# Refining a minibinder against a GIY-YIG nuclease family protein

The surface covered by this binder is formed by two helical segments and the loops around them. It offers a patch of alanine and cysteine side chains, bordered by acidic residues and by a loop carrying arginine and serines. It belongs to a GIY-YIG nuclease family protein from Novosphingobium sp., and the 70-residue minibinder meets it mainly with four β-strands.

Target sequence: MEGLIDCVTDDAQAALGDDFVRVGSGSSREMRQPGSYALLIRLNEPQLVRFGKKQGHLAAGWYAYCGSAKGPGGVGARIARHLSATKKPHWHVDRLTLAASKIEALAAADACECEIAACLNASGSFEHILPGFGSSDCRSCSSHLLAWRG

Starting binder sequence: MAKEFIYREGNREFDLYMRKSKGKYRLVFVDLSNGNAALYLFIPSDDEDEVLEIAKKAFRLYVLYERLNQ

Folding the sequences together gives this model.
């Protein structure tokens, strides 16, 4: 059994399969294609999040945010931005990543963020939370933010 | 490559996300009424038509099972 941090990543990797790869700060340029990713976010303290006209409270714990990257630099560039501590908030998830004590990323080219959220939920280790968070373009998933329950 | 399909049974609607990887297909059905995953399958095949036929049968059994357990 790996350490506690590795447990959440192992659960996510198992749910997503072998096509998804770990992406760290040093490997961001390798994934310049469009694709999607899961950010595994550790919050050591509770956080209040706002999105649209809604808000919600997140307890301390591990979370997965599912996103897509279709712009210049592809998935790698997007993940590098999420890992940066020196960014101006643009997306709702930015406040979470700036508050995070640790972030891990799993990504695949030509993947859909809705697929990622569905697979994490289907694994039984992740539960959708904050309905509507990050899912404005998704017709199926209740949210693209999930809490790790494993 | 992930592909998205829509499955309907009566008034219920599901999305299917299907991805091929290394001689297998991974399929997940999401129930649009609640936004949660309902059925998750790995099917070892290189024949997409075969996989979709299996998926359709599995989906119909899942819906029947839910009805019988209500």
């Amino acid at each position: 059994m790996e350490g506690l941090i590795d447990c959440v990543t192992d659960d996510a990797q198992a749910a997503l399969g072998d096509d998804f790869v770990r992406v760290g700060s040093g490997s961001s340029r390798e994934m310049r294609q469009p694709g999607s990713y899961a950010l595994l976010i550790r919050l050591n303290e509770p956080q209040l999040v706002r999105f649209g006209k809604k808000q919600g409270h997140l307890a301390a714990g591990w979370y997965a945010y599912c996103g897509s990257a279709k712009g210049p630099g592809g998935v790698g560039a997007r993940i590098a931005r999420h890992l940066s501590a020196t960014k101006k908030p643009h997306w709702h998830v930015d406040r979470l990543t700036l508050a995070a004590s640790k972030i891990e990323a799993l990504a695949a080219a030509d993947a859909c963020e809705c697929e990622i959220a569905a697979c994490l939920n289907a694994s039984g280790s992740f539960e959708h939370i904050l309905p509507g968070f990050g899912s404005s373009d998704c017709r199926s998933c209740s949210s693209h933010l999930l809490a790790w329950r494993g | 490559m992930a592909k998205e399909f829509i499955y309907r049974e009566g008034n219920r609607e599901f999305d299917l996300y299907m991805r091929k990887s290394k001689g297998k297909y991974r399929l997940v059905f999401v129930d649009l009424s609640n936004g949660n995953a309902a059925l998750y399958l790995f099917i070892p095949s290189d024949d997409e038509d075969e996989v979709l036929e299996i998926a359709k049968k599995a989906f119909r059994l899942y819906v029947l099972y839910e009805r019988l357990n209500q």

The structures and binding outcomes described here are computed predictions, not measurements.

At the start, the binder's Tyr17, Val28 and Tyr40 rest against the target helix that includes Glu115, Cys119 and Ala122. The binder's Arg19 and Arg26 both form salt bridges with target Glu115. Each step mutates the working design, meaning the best design so far, and is compared with it. Residues belong to the binder unless marked as the target's.

## Step 1: K20E + A37P

K20E + A37P is strongly disfavored by the calculation, which cannot place the variant reliably. Ala37 normally lies against target Asn121 and Ala122 and makes a backbone hydrogen bond to the former, while Lys20 only grazes the target. Proline may distort the strand that makes this bond, although the two mutations are not separated.

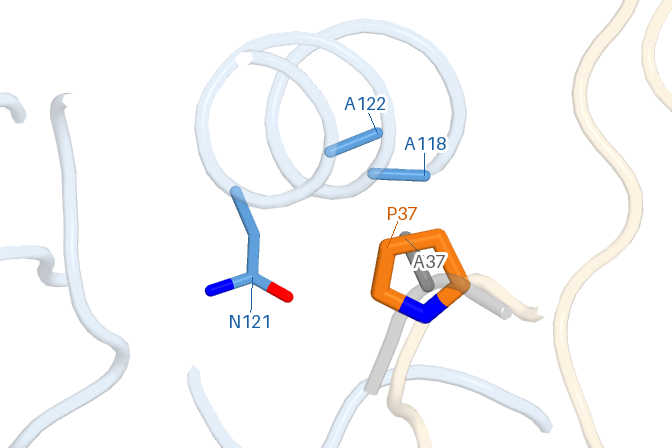
A37P beside target Ala118, Asn121 and Ala122, with the old side chain gray, the new one orange and target residues blue. Only one of the repeated predictions is pictured each time, with dashes for its possible hydrogen bonds; the text follows the consensus of the predictions, so the two can differ.

## Step 2: L32Y + Y40H

With L32Y + Y40H, predicted binding is greatly reduced, and the binder's position becomes uncertain. In the working design, Leu32 touches target Ser140, while Tyr40 covers target Cys119 and Ala122 and hydrogen-bonds to the backbone of target Ala15. Histidine may be too polar for that patch.

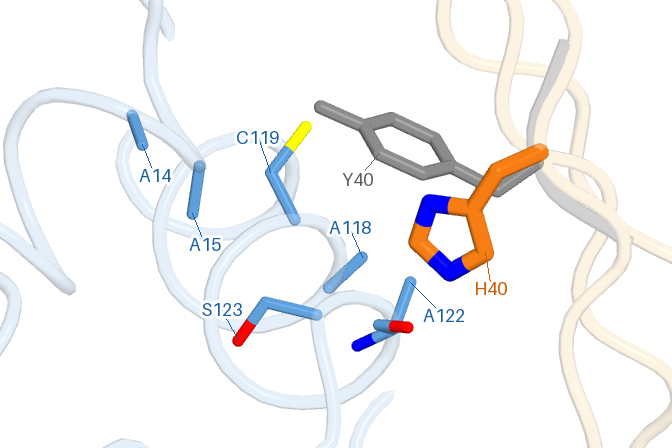
Y40H, overlaid on the earlier design's pose, near target Ala15, Cys119 and Ala122.

## Step 3: A2R + L32D + A37Y + Y40F

The calculation strongly disfavors A2R + L32D + A37Y + Y40F and yields no dependable complex. Tyrosine at 37 could crowd target Asn121 and Ala122, aspartate puts a charge at Leu32's packing site, and phenylalanine lacks Tyr40's hydroxyl. Any of these might contribute.

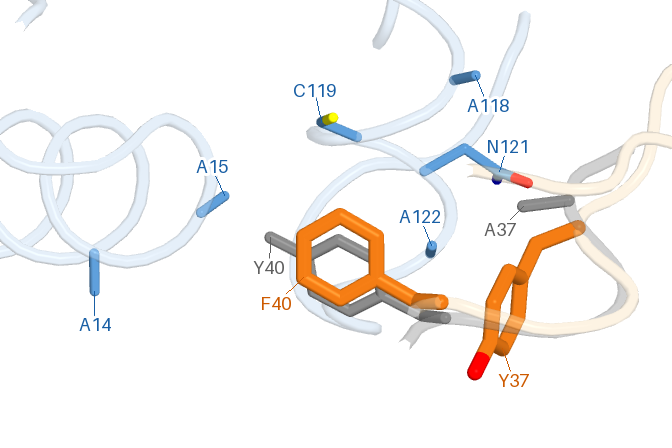
A37Y and Y40F with target Ala15, Cys119, Asn121 and Ala122.

## Step 4: I6G + R19K + S21I + R26S

Predicted binding falls sharply with I6G + R19K + S21I + R26S, and no clear binding mode emerges. Arg19, Ser21 and Arg26 had supplied salt bridges and a hydrogen bond to the target's acidic pair, Asp19 and Glu115, while Ile6 touched target Arg139. Disruption of the polar network is a plausible cause.

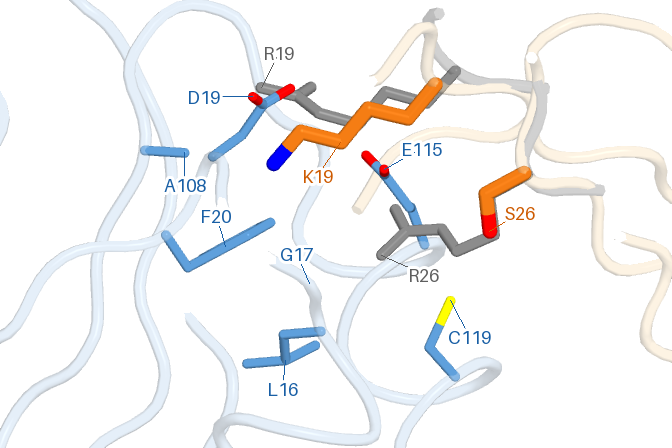
R19K and R26S, superimposed on the earlier pose, near target Leu16, Asp19 and Glu115.

## Step 5: Y17F + G35K

Y17F + G35K is favored by the calculation and becomes the working design. Phe17 gives up the hydrogen bond to target Ser140 but packs against that residue and target Ala118, still touching target Cys114 and Glu115. Lys35 trades glycine's backbone hydrogen bonds to target His128 and Ser142 for packing along the target loop from Arg139 to Ser142. Broader packing may outweigh the lost bonds, though neither mutation can be credited alone.

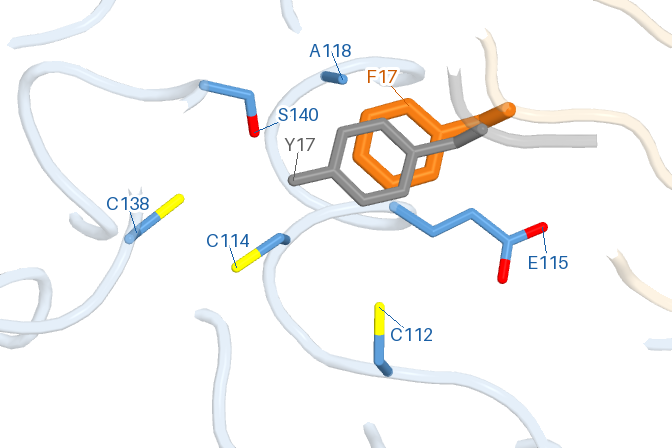
Y17F among target Cys114, Glu115, Ala118 and Ser140.

## Step 6: R19Y + V30Q

R19Y + V30Q greatly reduces predicted binding and leaves the complex poorly defined. Tyrosine cannot reproduce Arg19's salt bridges to target Asp19, Asp110 and Glu115, which may explain the loss. Glutamine also brings a longer, polar side chain to Val30's place against target Ser140.

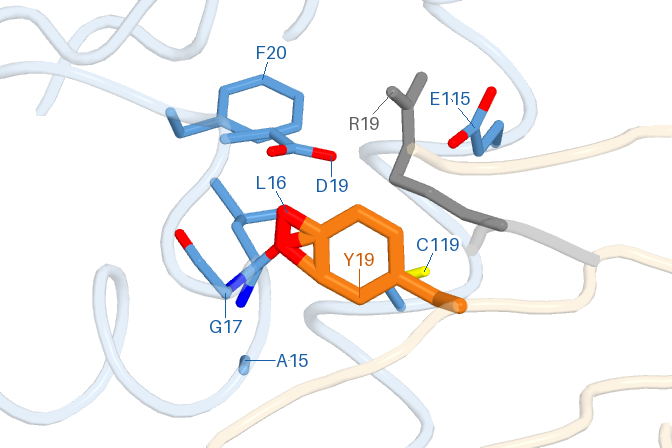
R19Y near target Asp19, Phe20 and Glu115.

## Step 7: E13R + Y40R

The calculation disfavors E13R + Y40R. Reversing the charge at 13 removes a salt bridge with target Arg139. Arg40 preserves the hydrogen bond to the backbone of target Ala15, but its packing shifts from the target's Ala15 and Ala122 to its Ala122 and Ser123. Both the lost bridge and a charge on this largely nonpolar patch may be costly.

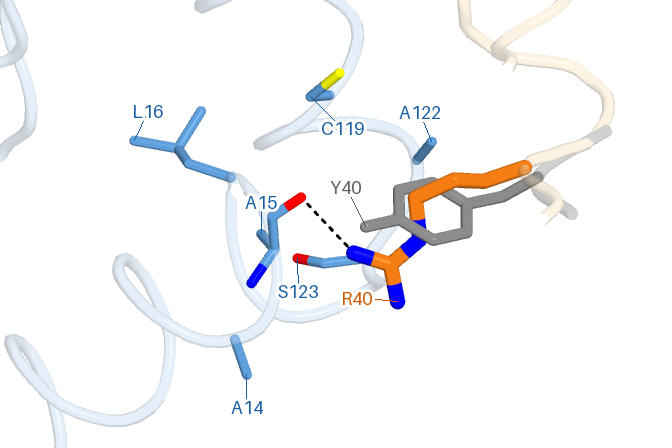
Y40R beside target Ala15, Ala122 and Ser123.

## Step 8: A2V + D15E

Predicted binding is essentially unchanged by A2V + D15E, so the working design stays. Valine packs against target Glu115, which alanine hardly reached, whereas Glu15 only brushes target Ser140, against which Asp15 rested. These small effects may cancel, or neither may matter much.

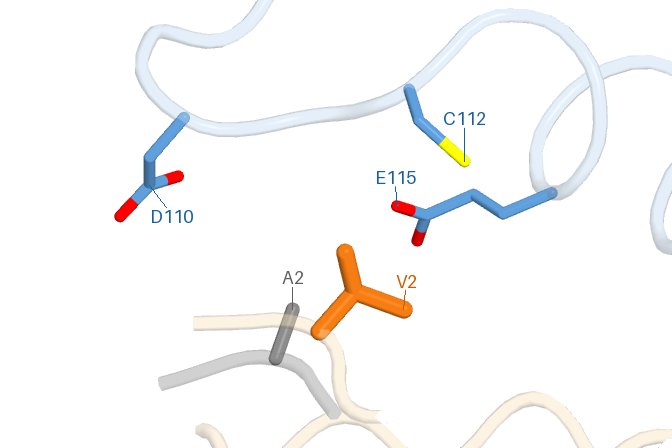
A2V with target Asp110, Cys112 and Glu115.

## Step 9: F17L + R19W + K35E + Y40T

F17L + R19W + K35E + Y40T is heavily disfavored by the calculation, with no trustworthy placement of the binder. Two aromatic side chains facing the target helix shrink, Arg19 loses its charge, and Lys35 reverses its charge beside the target loop. So many changes prevent assigning a single cause.

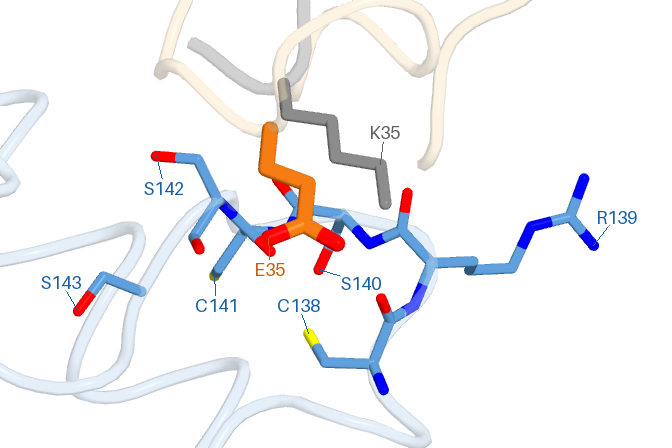
K35E, laid onto the earlier pose, alongside target Arg139, Ser140, Cys141 and Ser142.

## Step 10: M1R + A2V + G23D + Y40L

With M1R + A2V + G23D + Y40L, predicted binding is improved, and all four mutations are carried forward. Leu40 loses tyrosine's hydrogen bond to target Ala15 and settles on target Cys119, a suitable partner for an aliphatic side chain. Val2 again meets target Glu115, Arg1 scarcely reaches the target, and Asp23 makes no lasting contact.

Elsewhere, Lys24 gains a salt bridge to target Asp18, and Arg19 exchanges its bridge to target Asp110 for hydrogen bonds to the target backbone at Ala109 and Asp110. The gain may therefore be spread across the interface.

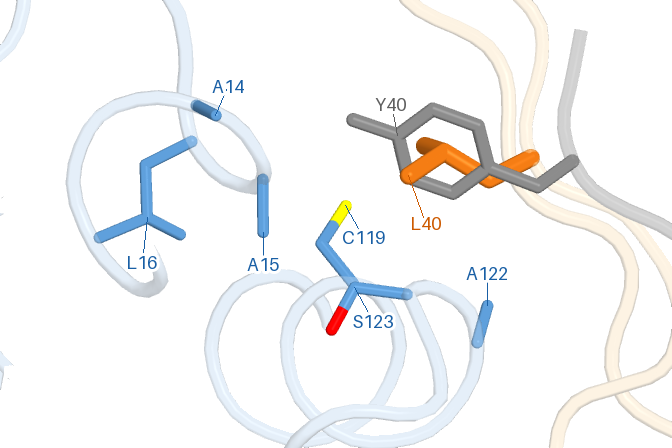
Y40L near target Ala15, Cys119 and Ala122.

## Step 11: S21R + R26V + L40I + F42I

S21R + R26V + L40I + F42I sharply reduces predicted binding, and the binder finds no reliable position. Valine cannot supply Arg26's salt bridge to target Glu115 or its hydrogen bond to the backbone of target Leu16. That loss is a likely contributor, but the side chains touching target Asp19, Cys119 and Gly17 change too.

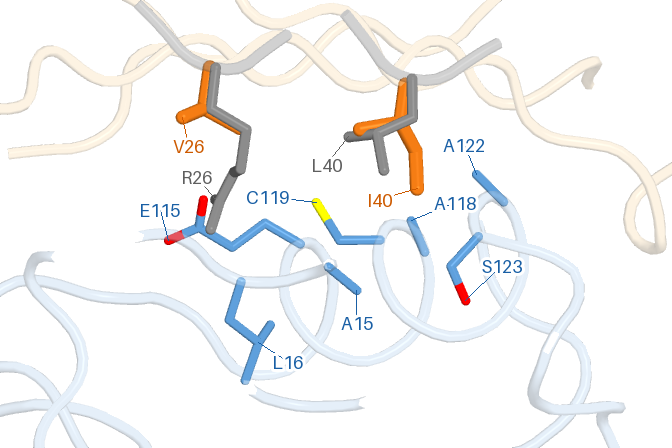
R26V and L40I, overlaid on the earlier pose, with target Leu16, Glu115 and Cys119.

## Step 12: F17M + L40V

The calculation strongly disfavors F17M + L40V. Met17 retains contact with target Cys114 and Glu115 but loses target Ser140, and Val40 still touches target Cys119. The salt bridges from Glu4 and Asp15 to target Arg139 also disappear. Since both replacements are hydrophobic, side-chain shape appears to matter at one or both positions.

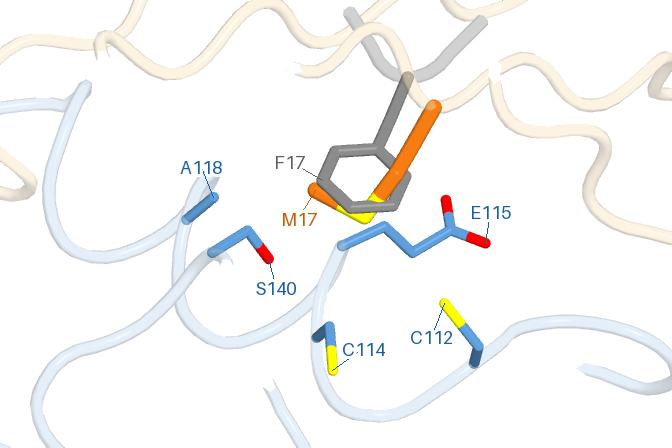
F17M beside target Cys114, Glu115 and Ser140.

## Step 13: I6S + F17L + V28Y + V30L

Predicted binding is far weaker with I6S + F17L + V28Y + V30L, and the arrangement of the complex is uncertain. All four mutations alter packing residues. Val28 sits directly on target Ala118 and Cys119, where tyrosine may be too bulky, and losing the Phe17 ring could add to the cost.

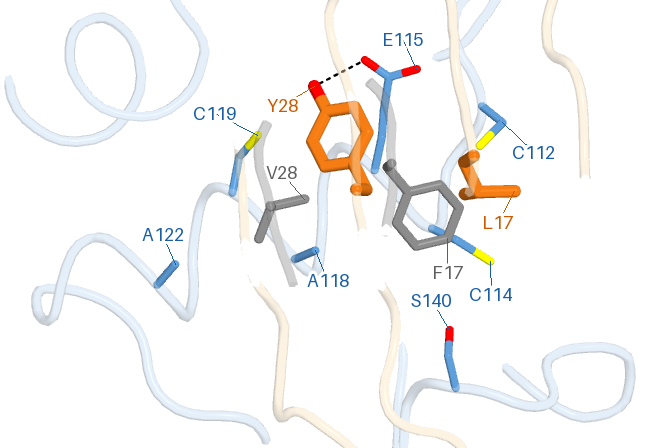
F17L and V28Y with target Glu115, Ala118, Cys119 and Ser140.

## Step 14: L32K + F42P

L32K + F42P is disfavored by the calculation. Leu32 had packed against target Arg139 and Ser140, whereas lysine only skims the arginine, perhaps because like charges repel. Pro42 loses phenylalanine's contact with target Gly17 and may also disturb its own strand.

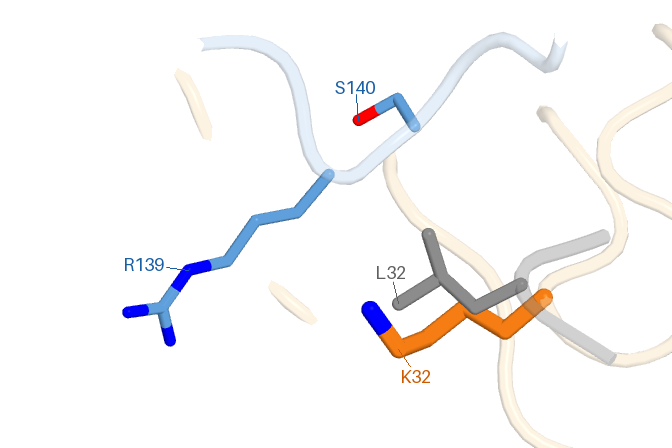
L32K next to target Arg139 and Ser140.

## Step 15: E4D + F42I

E4D + F42I reduces predicted binding. Asp4 loses the salt bridge that glutamate made with target Arg139, and Ile42 loses the contact with target Gly17. Each mutation preserves charge or hydrophobicity but shortens the side chain, suggesting that reach matters.

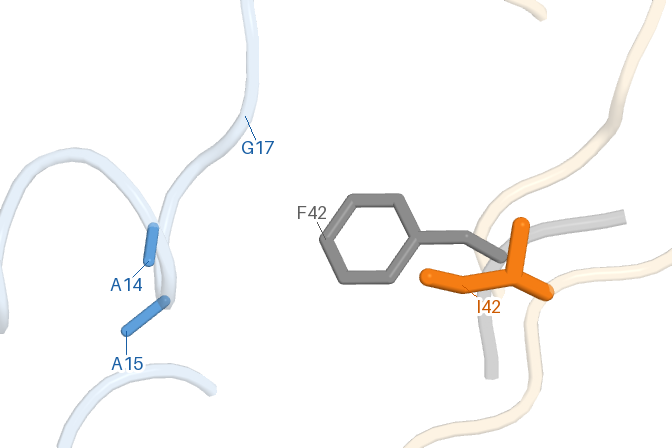
F42I near target Ala14, Ala15 and Gly17.

## Step 16: F17R + R19W

For F17R + R19W, predicted binding is greatly reduced and no convincing complex results. Arginine introduces a charge where Phe17 lay against target Cys114, Glu115 and Ser140, and tryptophan cannot form Arg19's salt bridges. An arginine at 17 apparently does not compensate for one lost at 19.

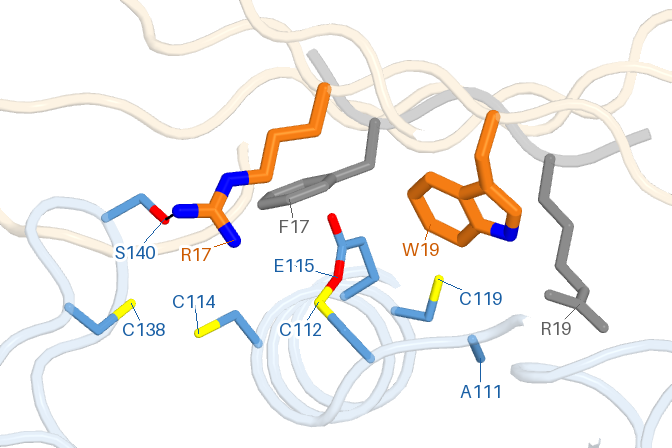
F17R and R19W among target Cys112, Cys114, Glu115 and Ser140.

## Step 17: D15T + A37G

The calculation favors D15T + A37G, and both mutations join the working design. Thr15 gives up aspartate's contacts with target Arg139 and Ser140, while Gly37 sheds alanine's packing but keeps the backbone hydrogen bond to target Asn121. These local losses do not explain the gain.

However, Leu40 now also reaches target Ala122 and Ser123, and Phe42 reaches target Leu16. Removing the methyl group at 37 may let the strand settle closer, although neither mutation is tested alone.

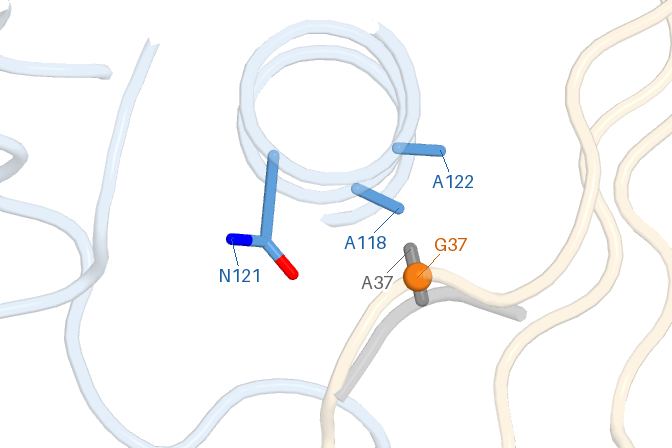
A37G beside target Ala118, Asn121 and Ala122.

## Step 18: R1Y + F17Y + S21P + K24I

Predicted binding is reduced by R1Y + F17Y + S21P + K24I. Tyr17 restores the hydrogen bond to target Ser140, and the Tyr1 backbone gains one to target Asp110. Ile24, however, loses the salt bridge to target Asp18, and Pro21, though still touching target Asp19, may strain its strand. The new bonds seem insufficient to offset the other changes.

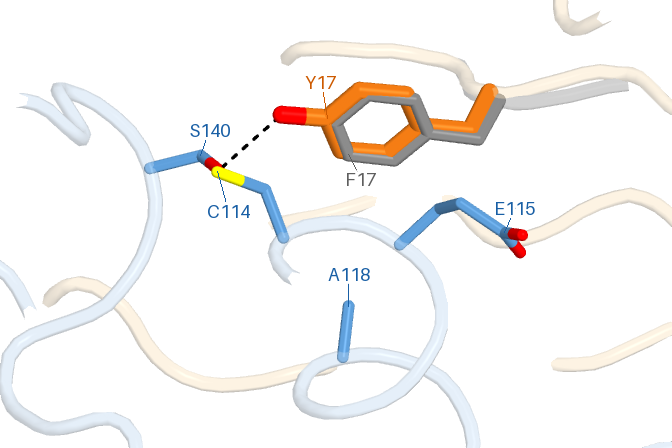
F17Y with target Glu115, Ala118 and Ser140.

## Step 19: R26K + L40M

R26K + L40M is strongly disfavored by the calculation. Lys26 hydrogen-bonds to the target backbone at Ala15 and Leu16, but lacks arginine's salt bridge to target Glu115 and its packing against target Leu16 and Cys119. Met40 keeps only target Cys119 and Ala122 from leucine's contacts. Arginine's broad guanidinium group probably links the two target helices better than lysine can, though methionine may share responsibility.

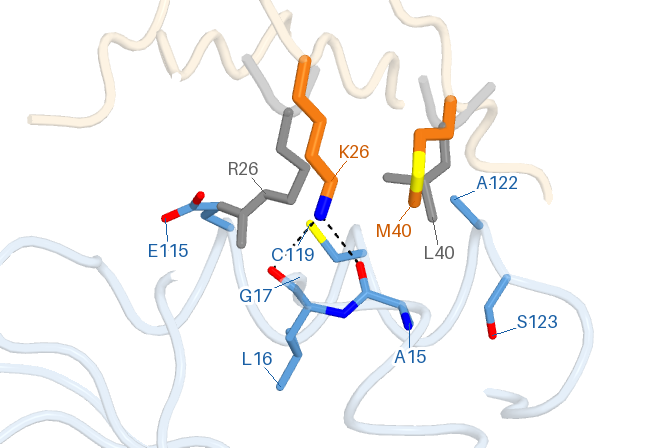
R26K and L40M near target Ala15, Leu16, Glu115, Cys119 and Ala122.

## The final design

The best design overall comes from step 17 and carries M1R + A2V + D15T + Y17F + G23D + G35K + A37G + Y40L. Its predicted binding is greatly improved over the start, and its interface is modelled with confidence.

Final binder sequence: RVKEFIYREGNREFTLFMRKSKDKYRLVFVDLSNKNGALLLFIPSDDEDEVLEIAKKAFRLYVLYERLNQ

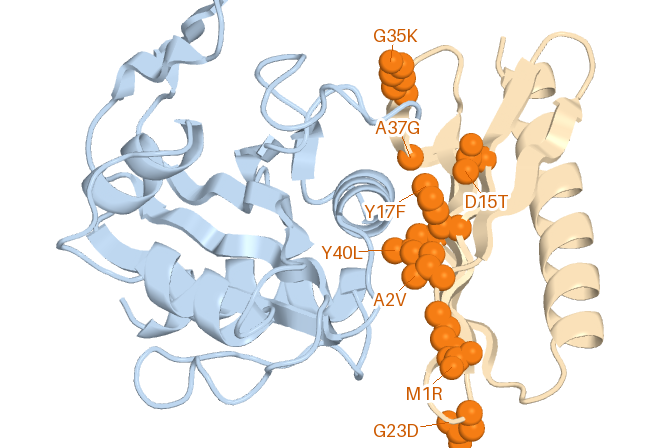
The final complex, with the target pale blue, the binder pale orange and side chains that differ from the start as orange spheres.

## What this target wants from a binder

The predictions favor well-fitted nonpolar side chains over the target helices: Phe17 against target Glu115 and Ala118, compact Val28 against target Ala118 and Cys119, Leu40 across target Ala15, Cys119, Ala122 and Ser123, and Phe42 beside target Leu16 and Gly17. They also favor a very small residue at 37, whose backbone bonds to target Asn121. Val30, Leu32 and Lys35 cover the loop around target Ser140.

Along the acidic border, the favored side chains are long and positive. Arg19 pairs with target Asp19 and Glu115, Arg26 links target Glu115 to the backbone of target Leu16, and Lys24 pairs with target Asp18.

Because the mutations come in groups, preferences at individual positions remain inferences. The calculation disfavors variants that replace either of these arginines, put proline in the contacting strands, add bulk at 28 or 37, or lose the aromatic ring at 17 or 42. Overall, the predictions favor keeping the arginine network and fitting the packing around it, even at the expense of some polar contacts elsewhere.